# A helical minibinder against a putative peptidase from Phenylobacterium

The surface this minibinder covers on a putative peptidase from Phenylobacterium is a patch of beta strands bordered by loops. Isoleucine, threonine and proline side chains lie among charged ones, and one loop is rich in aspartate. All complexes described here are computer models, and the binding outcomes are predictions drawn from them, not measurements.

Target sequence: MTAPVPHSQSLAAPAGDTPDGVDLDQDGRTDLAWPQTLGQRGEDAYGSGAFGASRDGGRRRHNGLDLVAPVGAPIRAPISGIVTRVGQAYAGEPELQFVEITSPTTRYSARVFYVGSSRAPGAQVTAGEIIGRAQDLGRRYASGMTNHVHVEFANHRGAVLDPLAVLPASPRSADT

Starting binder, 64 residues: QYSKKTQERIMKRFVKHMKKKYGPKNFSKKYEKFWEDFDKFYEFVIANDGDDDDEDDEEFFKNL

Co-folded model of the target and the binder:
């Protein structure tokens, strides 16, 4: 019986992985998955979608990873766990929401922003399950921003993690 | 050393009460406090043989 890969080692996706994630503890459920597989947001009029990208003239860094998501695209749970919050990404703007999922087993949490949640707090989800649909960033931003969702991971102490270091090595490109 | 299912069930129950106590958007974002409170609740549930008793839970959360 083997515990999941420790946090001190990078997760490596086994050969033949699906875009829905990997079942690391062999409990019949996937533990990690990409919320969308259409590609990472690159540079646009509002900056780069990469984790750690400069924001506000260098005063802060991007705390997550932006994934291309057309308005209405299905968004999948990045980790297995319990939905711990559904909230507003910006005060007073209920049309841009986030979903937070927390694993009591690993104590990782993930937030996916700009998702209209189909799940309520307390819901149990498995990584790769649809948790909602991408919302329209055009309601807040002028033209030139690629529509996307923003994914954050945090460990049990709330330290922000690079999603590329947490998620499987890479999602498979859809051939269609 | 508790099963994944037990941990998930207890967290589901914890989140239900946290939502009642603070509202769905007013949860503390401080991860350390979140886990301290969850660990206390987990120990409380286990000490009560895992019984799903909302009245006992509500008393726990009054004093949290």
């Amino acid at each position: 019986m083997t515990a999941p890969v420790p946090h001190s080692q990078s997760l490596a996706a086994p050969a033949g992985d699906t875009p829905d994630g990997v079942d690391l503890d062999q409990d019949g459920r996937t533990d990690l998955a990409w919320p969308q597989t259409l590609g990472q947001r690159g540079e646009d009029a509002y900056g780069s979608g990469a984790f750690g990208a400069s924001r506000d003239g260098g005063r802060r860094r991007h705390n997550g990873l932006d994934l291309v998501a057309p308005v209405g695209a299905p968004i999948r749970a990045p980790i297995s766990g319990i939905v711990t919050r559904v909230g507003q990404a910006y005060a007073g703007e209920p049309e841009l929401q986030f979903v937070e999922i927390t694993s009591p087993t690993t104590r990782y949490s993930a937030r996916v922003f700009y998702v209209g949640s189909s799940r309520a707090p307390g819901a149990q989800v498995t990584a790769g399950e649809i948790i909602g649909r991408a919302q329209d960033l055009g309601r807040r931003y002028a033209s030139g921003m690629t529509n996307h969702v923003h994914v954050e991971f945090a460990n049990h102490r709330g330290a922000v993690l690079d999603p590329l270091a947490v998620l499987p090595a890479s999602p498979r490109s859809a051939d269609t | 050393q508790y099963s994944k299912k037990t941990q998930e069930r207890i967290m589901k129950r914890f989140v239900k009460h946290m939502k009642k106590k603070y509202g769905p958007k007013n949860f503390s974002k401080k991860y350390e406090k979140f886990w301290e409170d969850f660990d206390k609740f987990y120990e409380f549930v286990i000490a009560n043989d895992g019984d799903d008793d909302d009245e006992d839970d509500e008393e726990f959360f009054k004093n949290l």

Each variant is made from the parent sequence, meaning the best design so far, and is compared with it. Mutations carry forward only when a variant replaces the parent.

## The contact faces of helices 1 and 2

The first mutation is M11I, in helix 1, where the binder's methionine rests against target I82, T102 and P104. Predicted affinity is sharply down. The variant has no reliable bound model, so its contacts are unknown. Isoleucine is also hydrophobic, but it is shorter and branches near the backbone, and it probably cannot follow this surface as flexible methionine does.

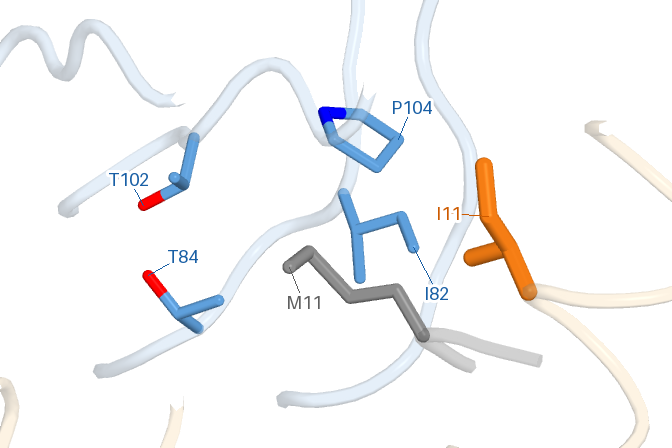
M11I, with the old side chain in gray, the new one in orange, and target I82, T84, T102 and P104 in blue. The close-ups each come from a single predicted structure, whose polar contacts are dashed; the text goes by what most predictions agree on, which may be fewer bonds.

K4D reverses the charge of a helix 1 lysine that forms salt bridges with target D25, D27 and D31, close to target R29. Following K4D, the binder is predicted to bind far less tightly. No dependable complex emerges, plausibly because a carboxylate now faces a cluster of other carboxylates.

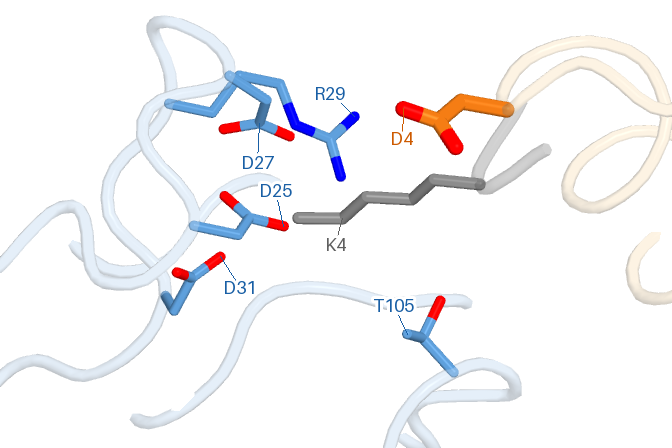
K4D overlaid on the parent's pose, beside target D25, D27, R29, D31 and T105.

One helical turn along, E8K replaces a glutamate that pairs with target R29, hydrogen bonds to Q124 and lies against P104. If you make E8K, predicted binding drops steeply, and the binder's placement becomes uncertain. Lysine would trade attraction to the arginine for repulsion, which suggests that binder positions 4 and 8 need opposite charges.

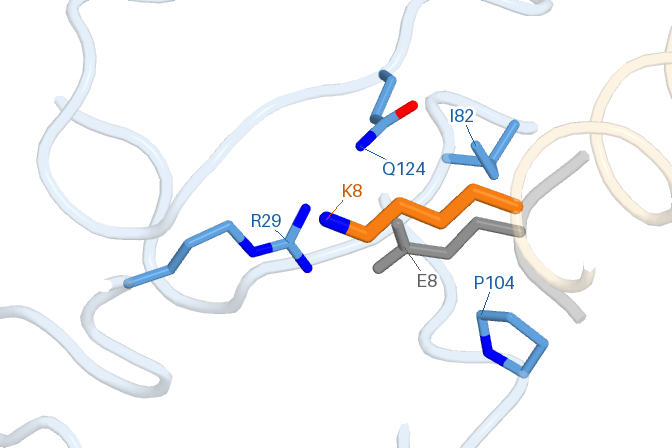
E8K overlaid on the parent's pose, beside target R29, I82, P104 and Q124.

In helix 2, W35E removes a tryptophan that spreads over target T102, P104, R107 and H156. Computed affinity is far down, with no convincing bound arrangement. Glutamate could in principle pair with target R107, but that seems a poor substitute for the broad face of an indole ring.

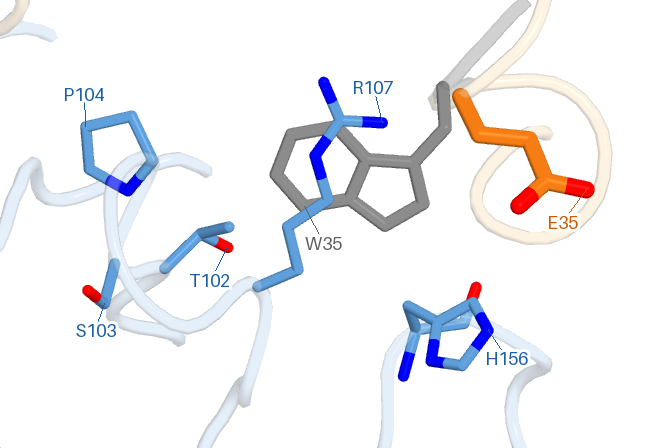
W35E overlaid on the parent's pose, beside target T102, S103, P104, R107 and H156.

K4R puts a different positive group in place of the lysine that bridges to target D25, D27 and D31. Following K4R, the binder is expected to bind about as tightly as the parent sequence, which stays in place. Arginine keeps those salt bridges and touches the like-charged target R29, while binder Y31 loses a hydrogen bond to target S109. Charge appears to matter more here than the group that carries it.

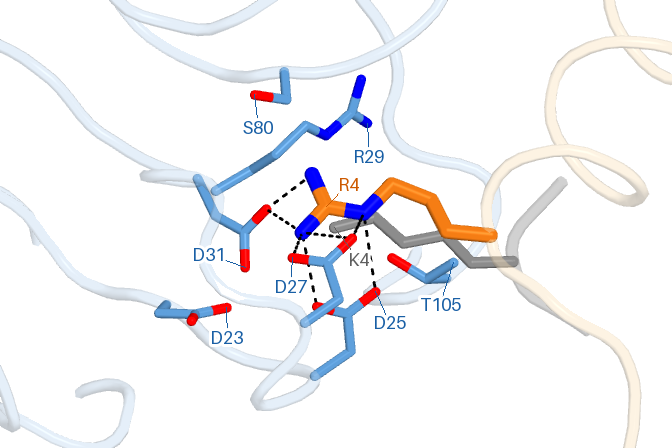
K4R among target D23, D25, D27, R29, D31, S80 and T105.

The next variant combines Q7W and W35Q. Binder Q7, in helix 1, touches target P104, which W35 also covers along with target T102, R107 and H156. If you make both mutations, predicted binding falls a long way, and no trustworthy pose remains. Losing the ring at position 35 could be enough, as W35E suggests, but the effect of Q7W cannot be separated out.

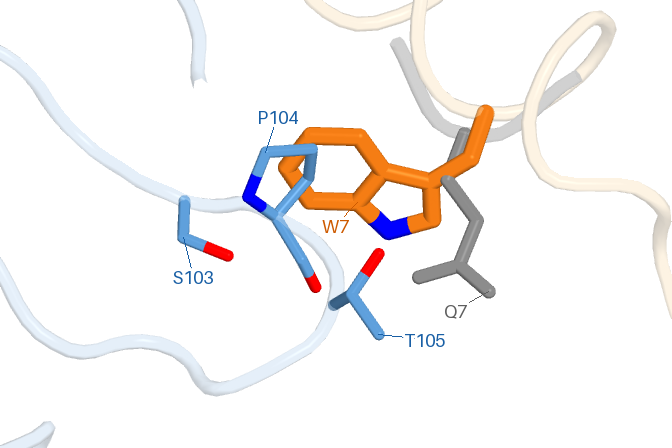
Q7W, from the double variant overlaid on the parent's pose, beside target S103, P104 and T105.

## The binder's loops and neighboring helices

K25G and D49G place glycines at two loop positions, neither of which has a steady contact with the target. Predicted affinity is up by a large margin, and this variant becomes the parent sequence. Binder G25 only grazes target R85, and G49 still has no lasting contact.

Other contacts shift. Binder K19 gains a hydrogen bond to the backbone of target P121, binder S28 gains one to target E100, and binder F34 settles against target T84. Binder K4 is no longer close to the like-charged target R29, while binder F27 leaves target R85 and binder Y31 loses its bond to target S109. Glycine allows unusual backbone angles and may let the helices seat better, although neither mutation can be credited alone.

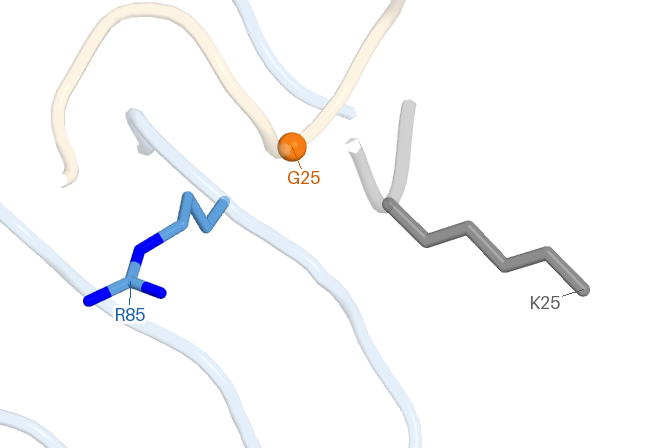
K25G beside target R85.

F27H alters the loop between helices 1 and 2, where the phenylalanine now lies against target T84. Following F27H, the binder is predicted to bind less tightly. Histidine just brushes target R85. Binder S28 loses its hydrogen bonds to target R85 and E100, and binder K19 its bond to target P121, although helix 1 gains some packing. A smaller, more polar ring may support the loop less well.

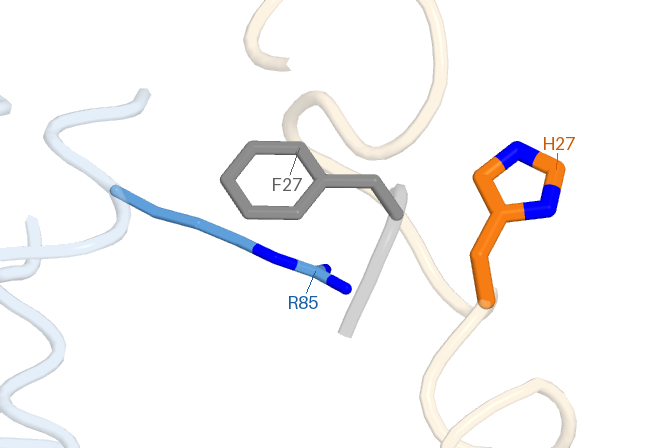
F27H near target R85, with the parent overlaid on the variant's pose.

M11L and F27Q together change the methionine on target I82, T102 and P104 and the phenylalanine on target T84. If you make this pair, computed binding goes down sharply, leaving no well-defined complex. Leucine's branched shape, glutamine's polarity or both could be responsible.

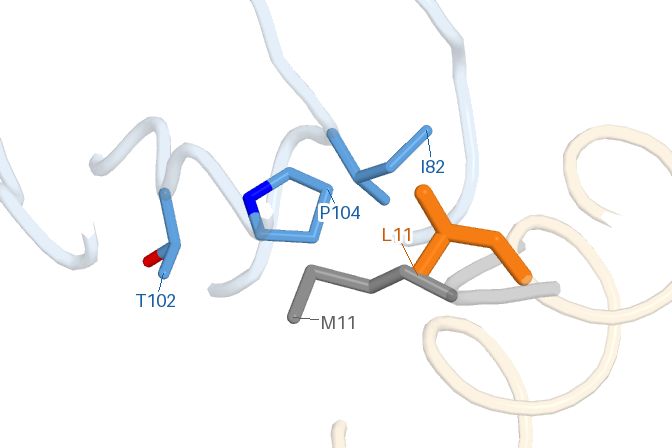
M11L, from the double variant overlaid on the parent's pose, beside target I82, T102 and P104.

F27S alone exchanges the ring on target T84 for a small hydroxyl side chain. Predicted affinity is far down, and the binder cannot be placed reliably. Histidine costs less than serine here, which fits a need for nonpolar bulk that histidine partly meets.

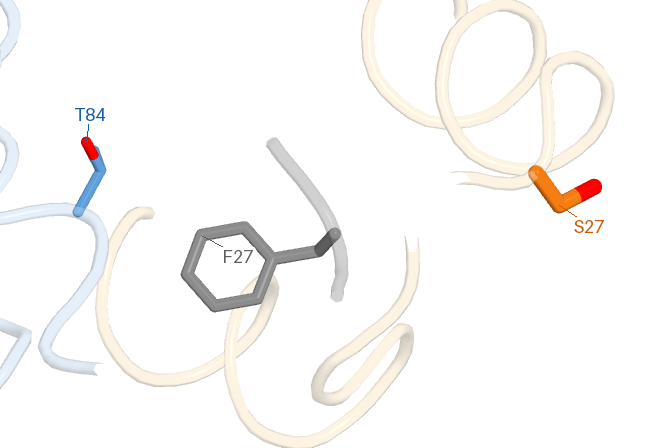
F27S overlaid on the parent's pose, beside target T84.

## Around target P104 and the acidic loop

W35K puts lysine in place of the tryptophan covering target T102, P104, R107 and H156. Following W35K, the binder is expected to bind much less tightly, and its pose is unresolved. Repulsion from target R107 may contribute, but both charges fare badly at this position, so lost ring packing is the simpler inference.

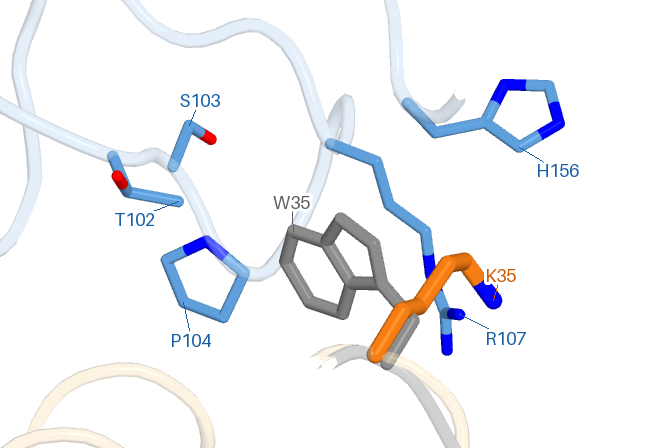
W35K overlaid on the parent's pose, beside target T102, S103, P104, R107 and H156.

Farther along helix 2, F38G and D39L replace a phenylalanine resting on target P104 and an aspartate paired with target R107. If you make both, predicted binding falls steeply, with no credible bound model. The variant gives up a ring and a salt bridge, and glycine may also loosen the helix. These effects cannot be told apart.

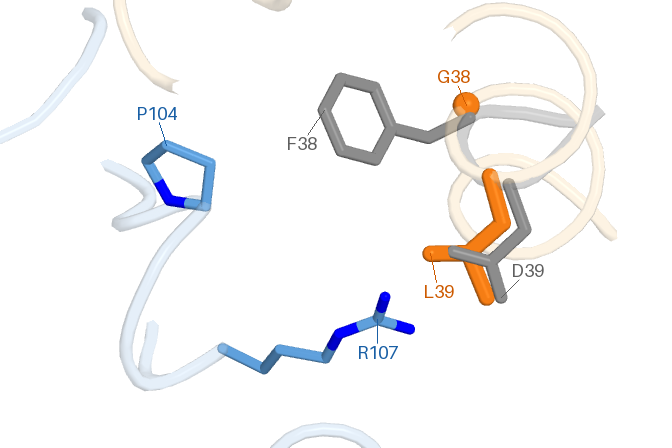
F38G and D39L overlaid on the parent's pose, beside target P104 and R107.

K4D is next combined with Y31N. Binder K4 bridges to the target's aspartates and touches target T105, while binder Y31, in helix 2, lies against target R157 and G158. Computed affinity is sharply down. Binder D4 still touches target T105 but loses the salt bridges and sits near the like-charged target D25. Binder N31 keeps the tyrosine's packing partners and hydrogen bonds to the backbone of target H156, while binder K19 and S28 lose their hydrogen bonds to the target. The charge reversal is a likely cause, though Y31N may add to it.

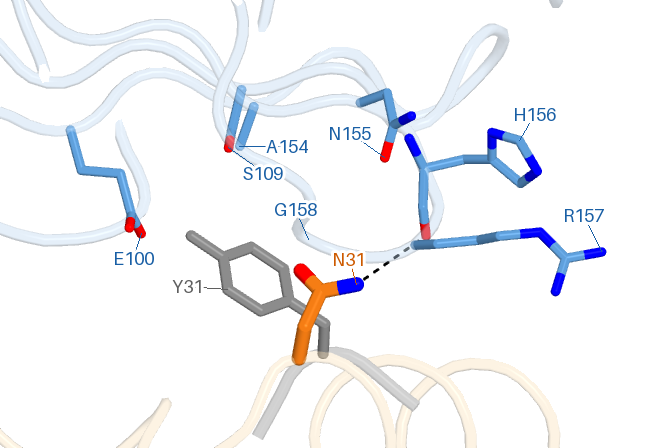
Y31N beside target E100, S109, A154, N155, H156, R157 and G158.

K4D alone, in the current parent sequence, again replaces the lysine paired with target D25, D27 and D31. Following this mutation, the binder is predicted to bind far less tightly, and no settled pose is found. The reversal is thus enough for a large predicted loss, which leaves the effect of Y31N unknown.

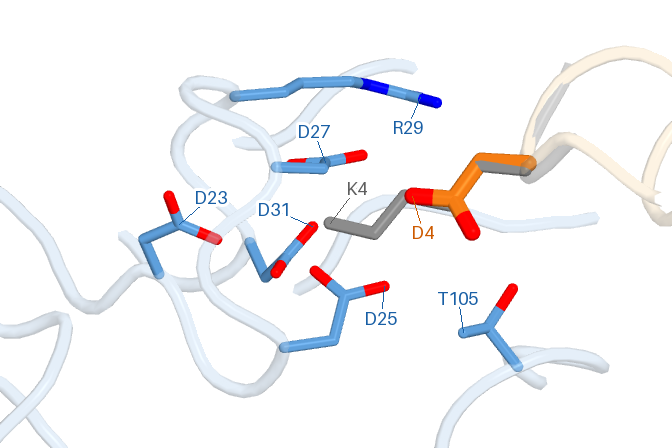
K4D overlaid on the parent's pose, beside target D23, D25, D27, R29, D31 and T105.

K5W changes the neighboring helix 1 lysine, which has only a glancing contact with target R29. If you make K5W, predicted binding goes far down, and the complex is poorly defined. The parent's contacts do not explain so large an effect.

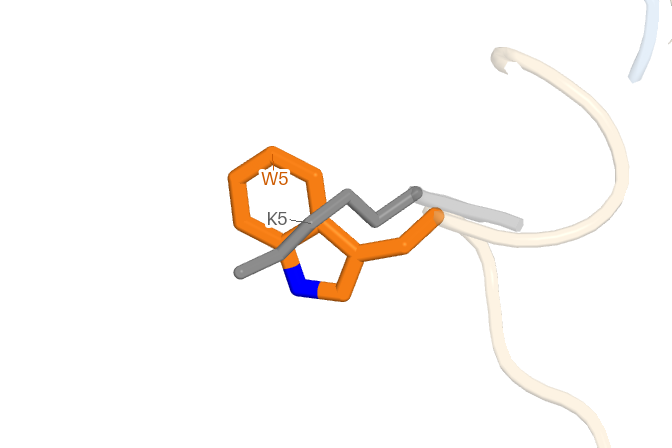
K5W overlaid on the parent's pose, with no target residue close enough to be drawn.

Q7R adds a charge where the binder's glutamine meets target P104. Predicted affinity is down. Arginine still touches the proline but lies near target R107, so repulsion is a plausible cause. Elsewhere, binder P24 gains a backbone hydrogen bond with target V86, while binder K19 and S28 lose their bonds to target P121 and E100, respectively.

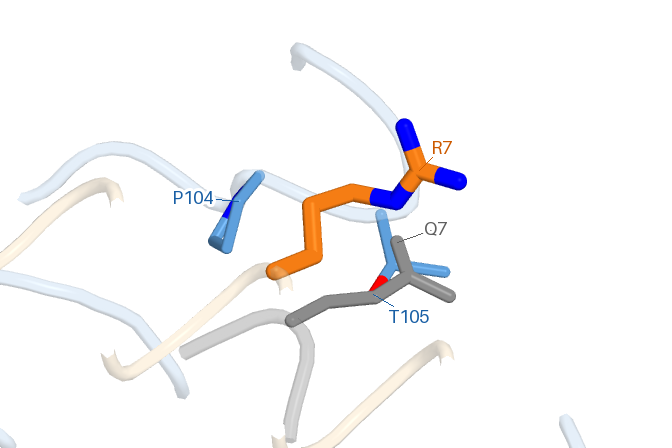
Q7R beside target P104 and T105.

## The edges near target E100 and P121

Y31W enlarges the helix 2 ring that lies against target R157 and G158. Following Y31W, the binder is expected to bind about as tightly as the parent sequence, and the mutation is not kept. Tryptophan also reaches target E100, T102 and S109. Hydrogen bonds appear between binder F27 and target R85 and between binder W35 and target H156, but binder S28 loses its bonds to target R85 and E100. The gains and losses may cancel.

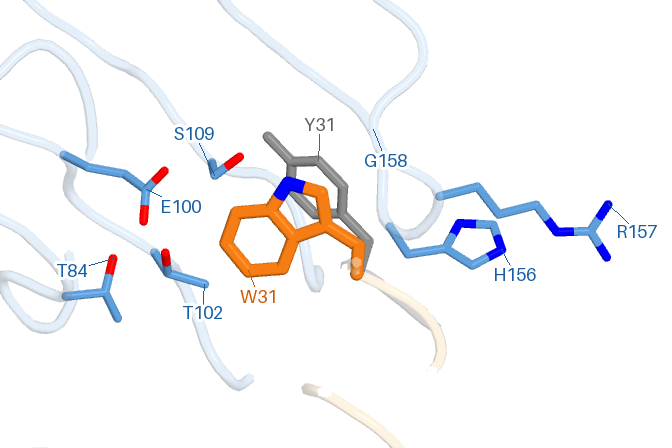
Y31W among target T84, E100, T102, S109, H156, R157 and G158.

Y31K replaces the same tyrosine, on target R157 and G158, with a flexible, positive side chain. If you make Y31K, predicted binding goes up, and the variant becomes the parent sequence. Lysine keeps those contacts and adds a salt bridge to target E100. Binder E32 now touches target R157, while binder S28 loses its bond to target R85. The charge pair probably offers something that neither aromatic ring can.

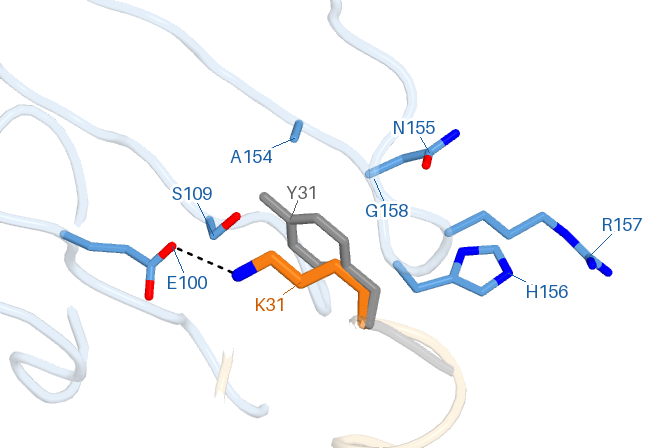
Y31K beside target E100, S109, A154, N155, H156, R157 and G158.

K19I changes a helix 1 lysine that rests on target P121 and hydrogen bonds to its backbone. Predicted affinity is up, and the mutation is kept. Isoleucine gives up the hydrogen bond but stays on the proline. Binder K12 now meets target I82, and binder S28 touches target T84 and regains its bond to target R85. A nonpolar side chain may suit the proline ring better, since it has no charge to strip of water.

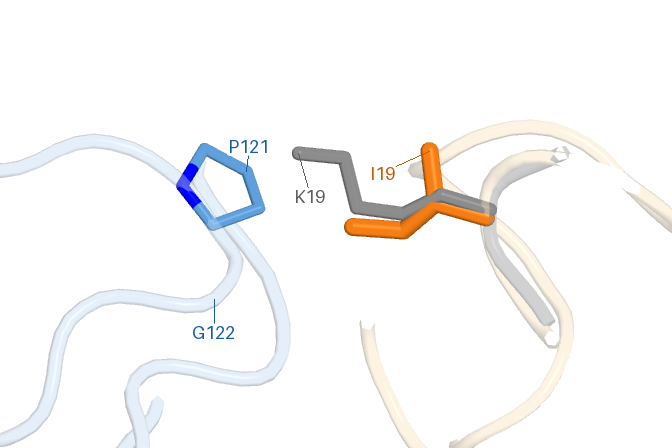
K19I beside target P121 and G122.

## The whole interface

The best design carries K19I, K25G, Y31K and D49G. It is predicted to bind far better than the starting binder, and its interface is modeled with confidence.

Final sequence: QYSKKTQERIMKRFVKHMIKKYGPGNFSKKKEKFWEDFDKFYEFVIANGGDDDDEDDEEFFKNL

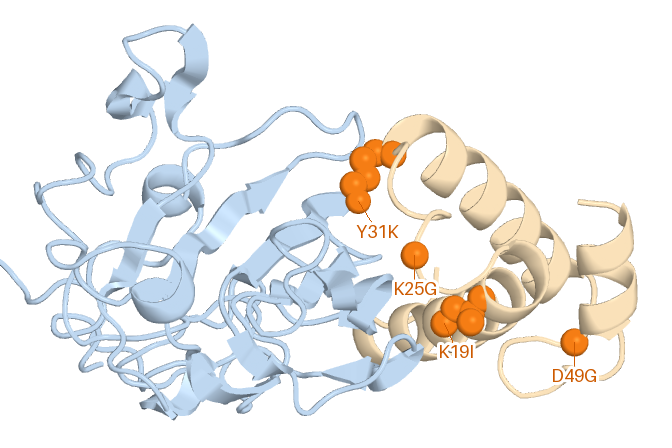
The final complex, with the target in pale blue, the binder in pale orange, and side chains that differ from the start as orange spheres.

The predictions favor a binder that covers target I82, T102 and P104 with well-fitted nonpolar groups, especially a flexible methionine at position 11 and a broad tryptophan at 35, flanked by F34 and F38. Around this center they favor matched charges: lysine or arginine at binder position 4 for the target's acidic loop, glutamate at 8 for target R29, and lysine at 31 for target E100. Binder D39 pairs with target R107, although its contribution is not separated from that of F38.

At the edges, the predictions favor isoleucine at binder position 19 against target P121, phenylalanine at loop position 27, and the glycines at 25 and 49 taken together. They disfavor reversed charges at binder positions 4 and 8, isoleucine at 11, charged residues at 35, smaller polar residues at 27, arginine at 7 and tryptophan at 5.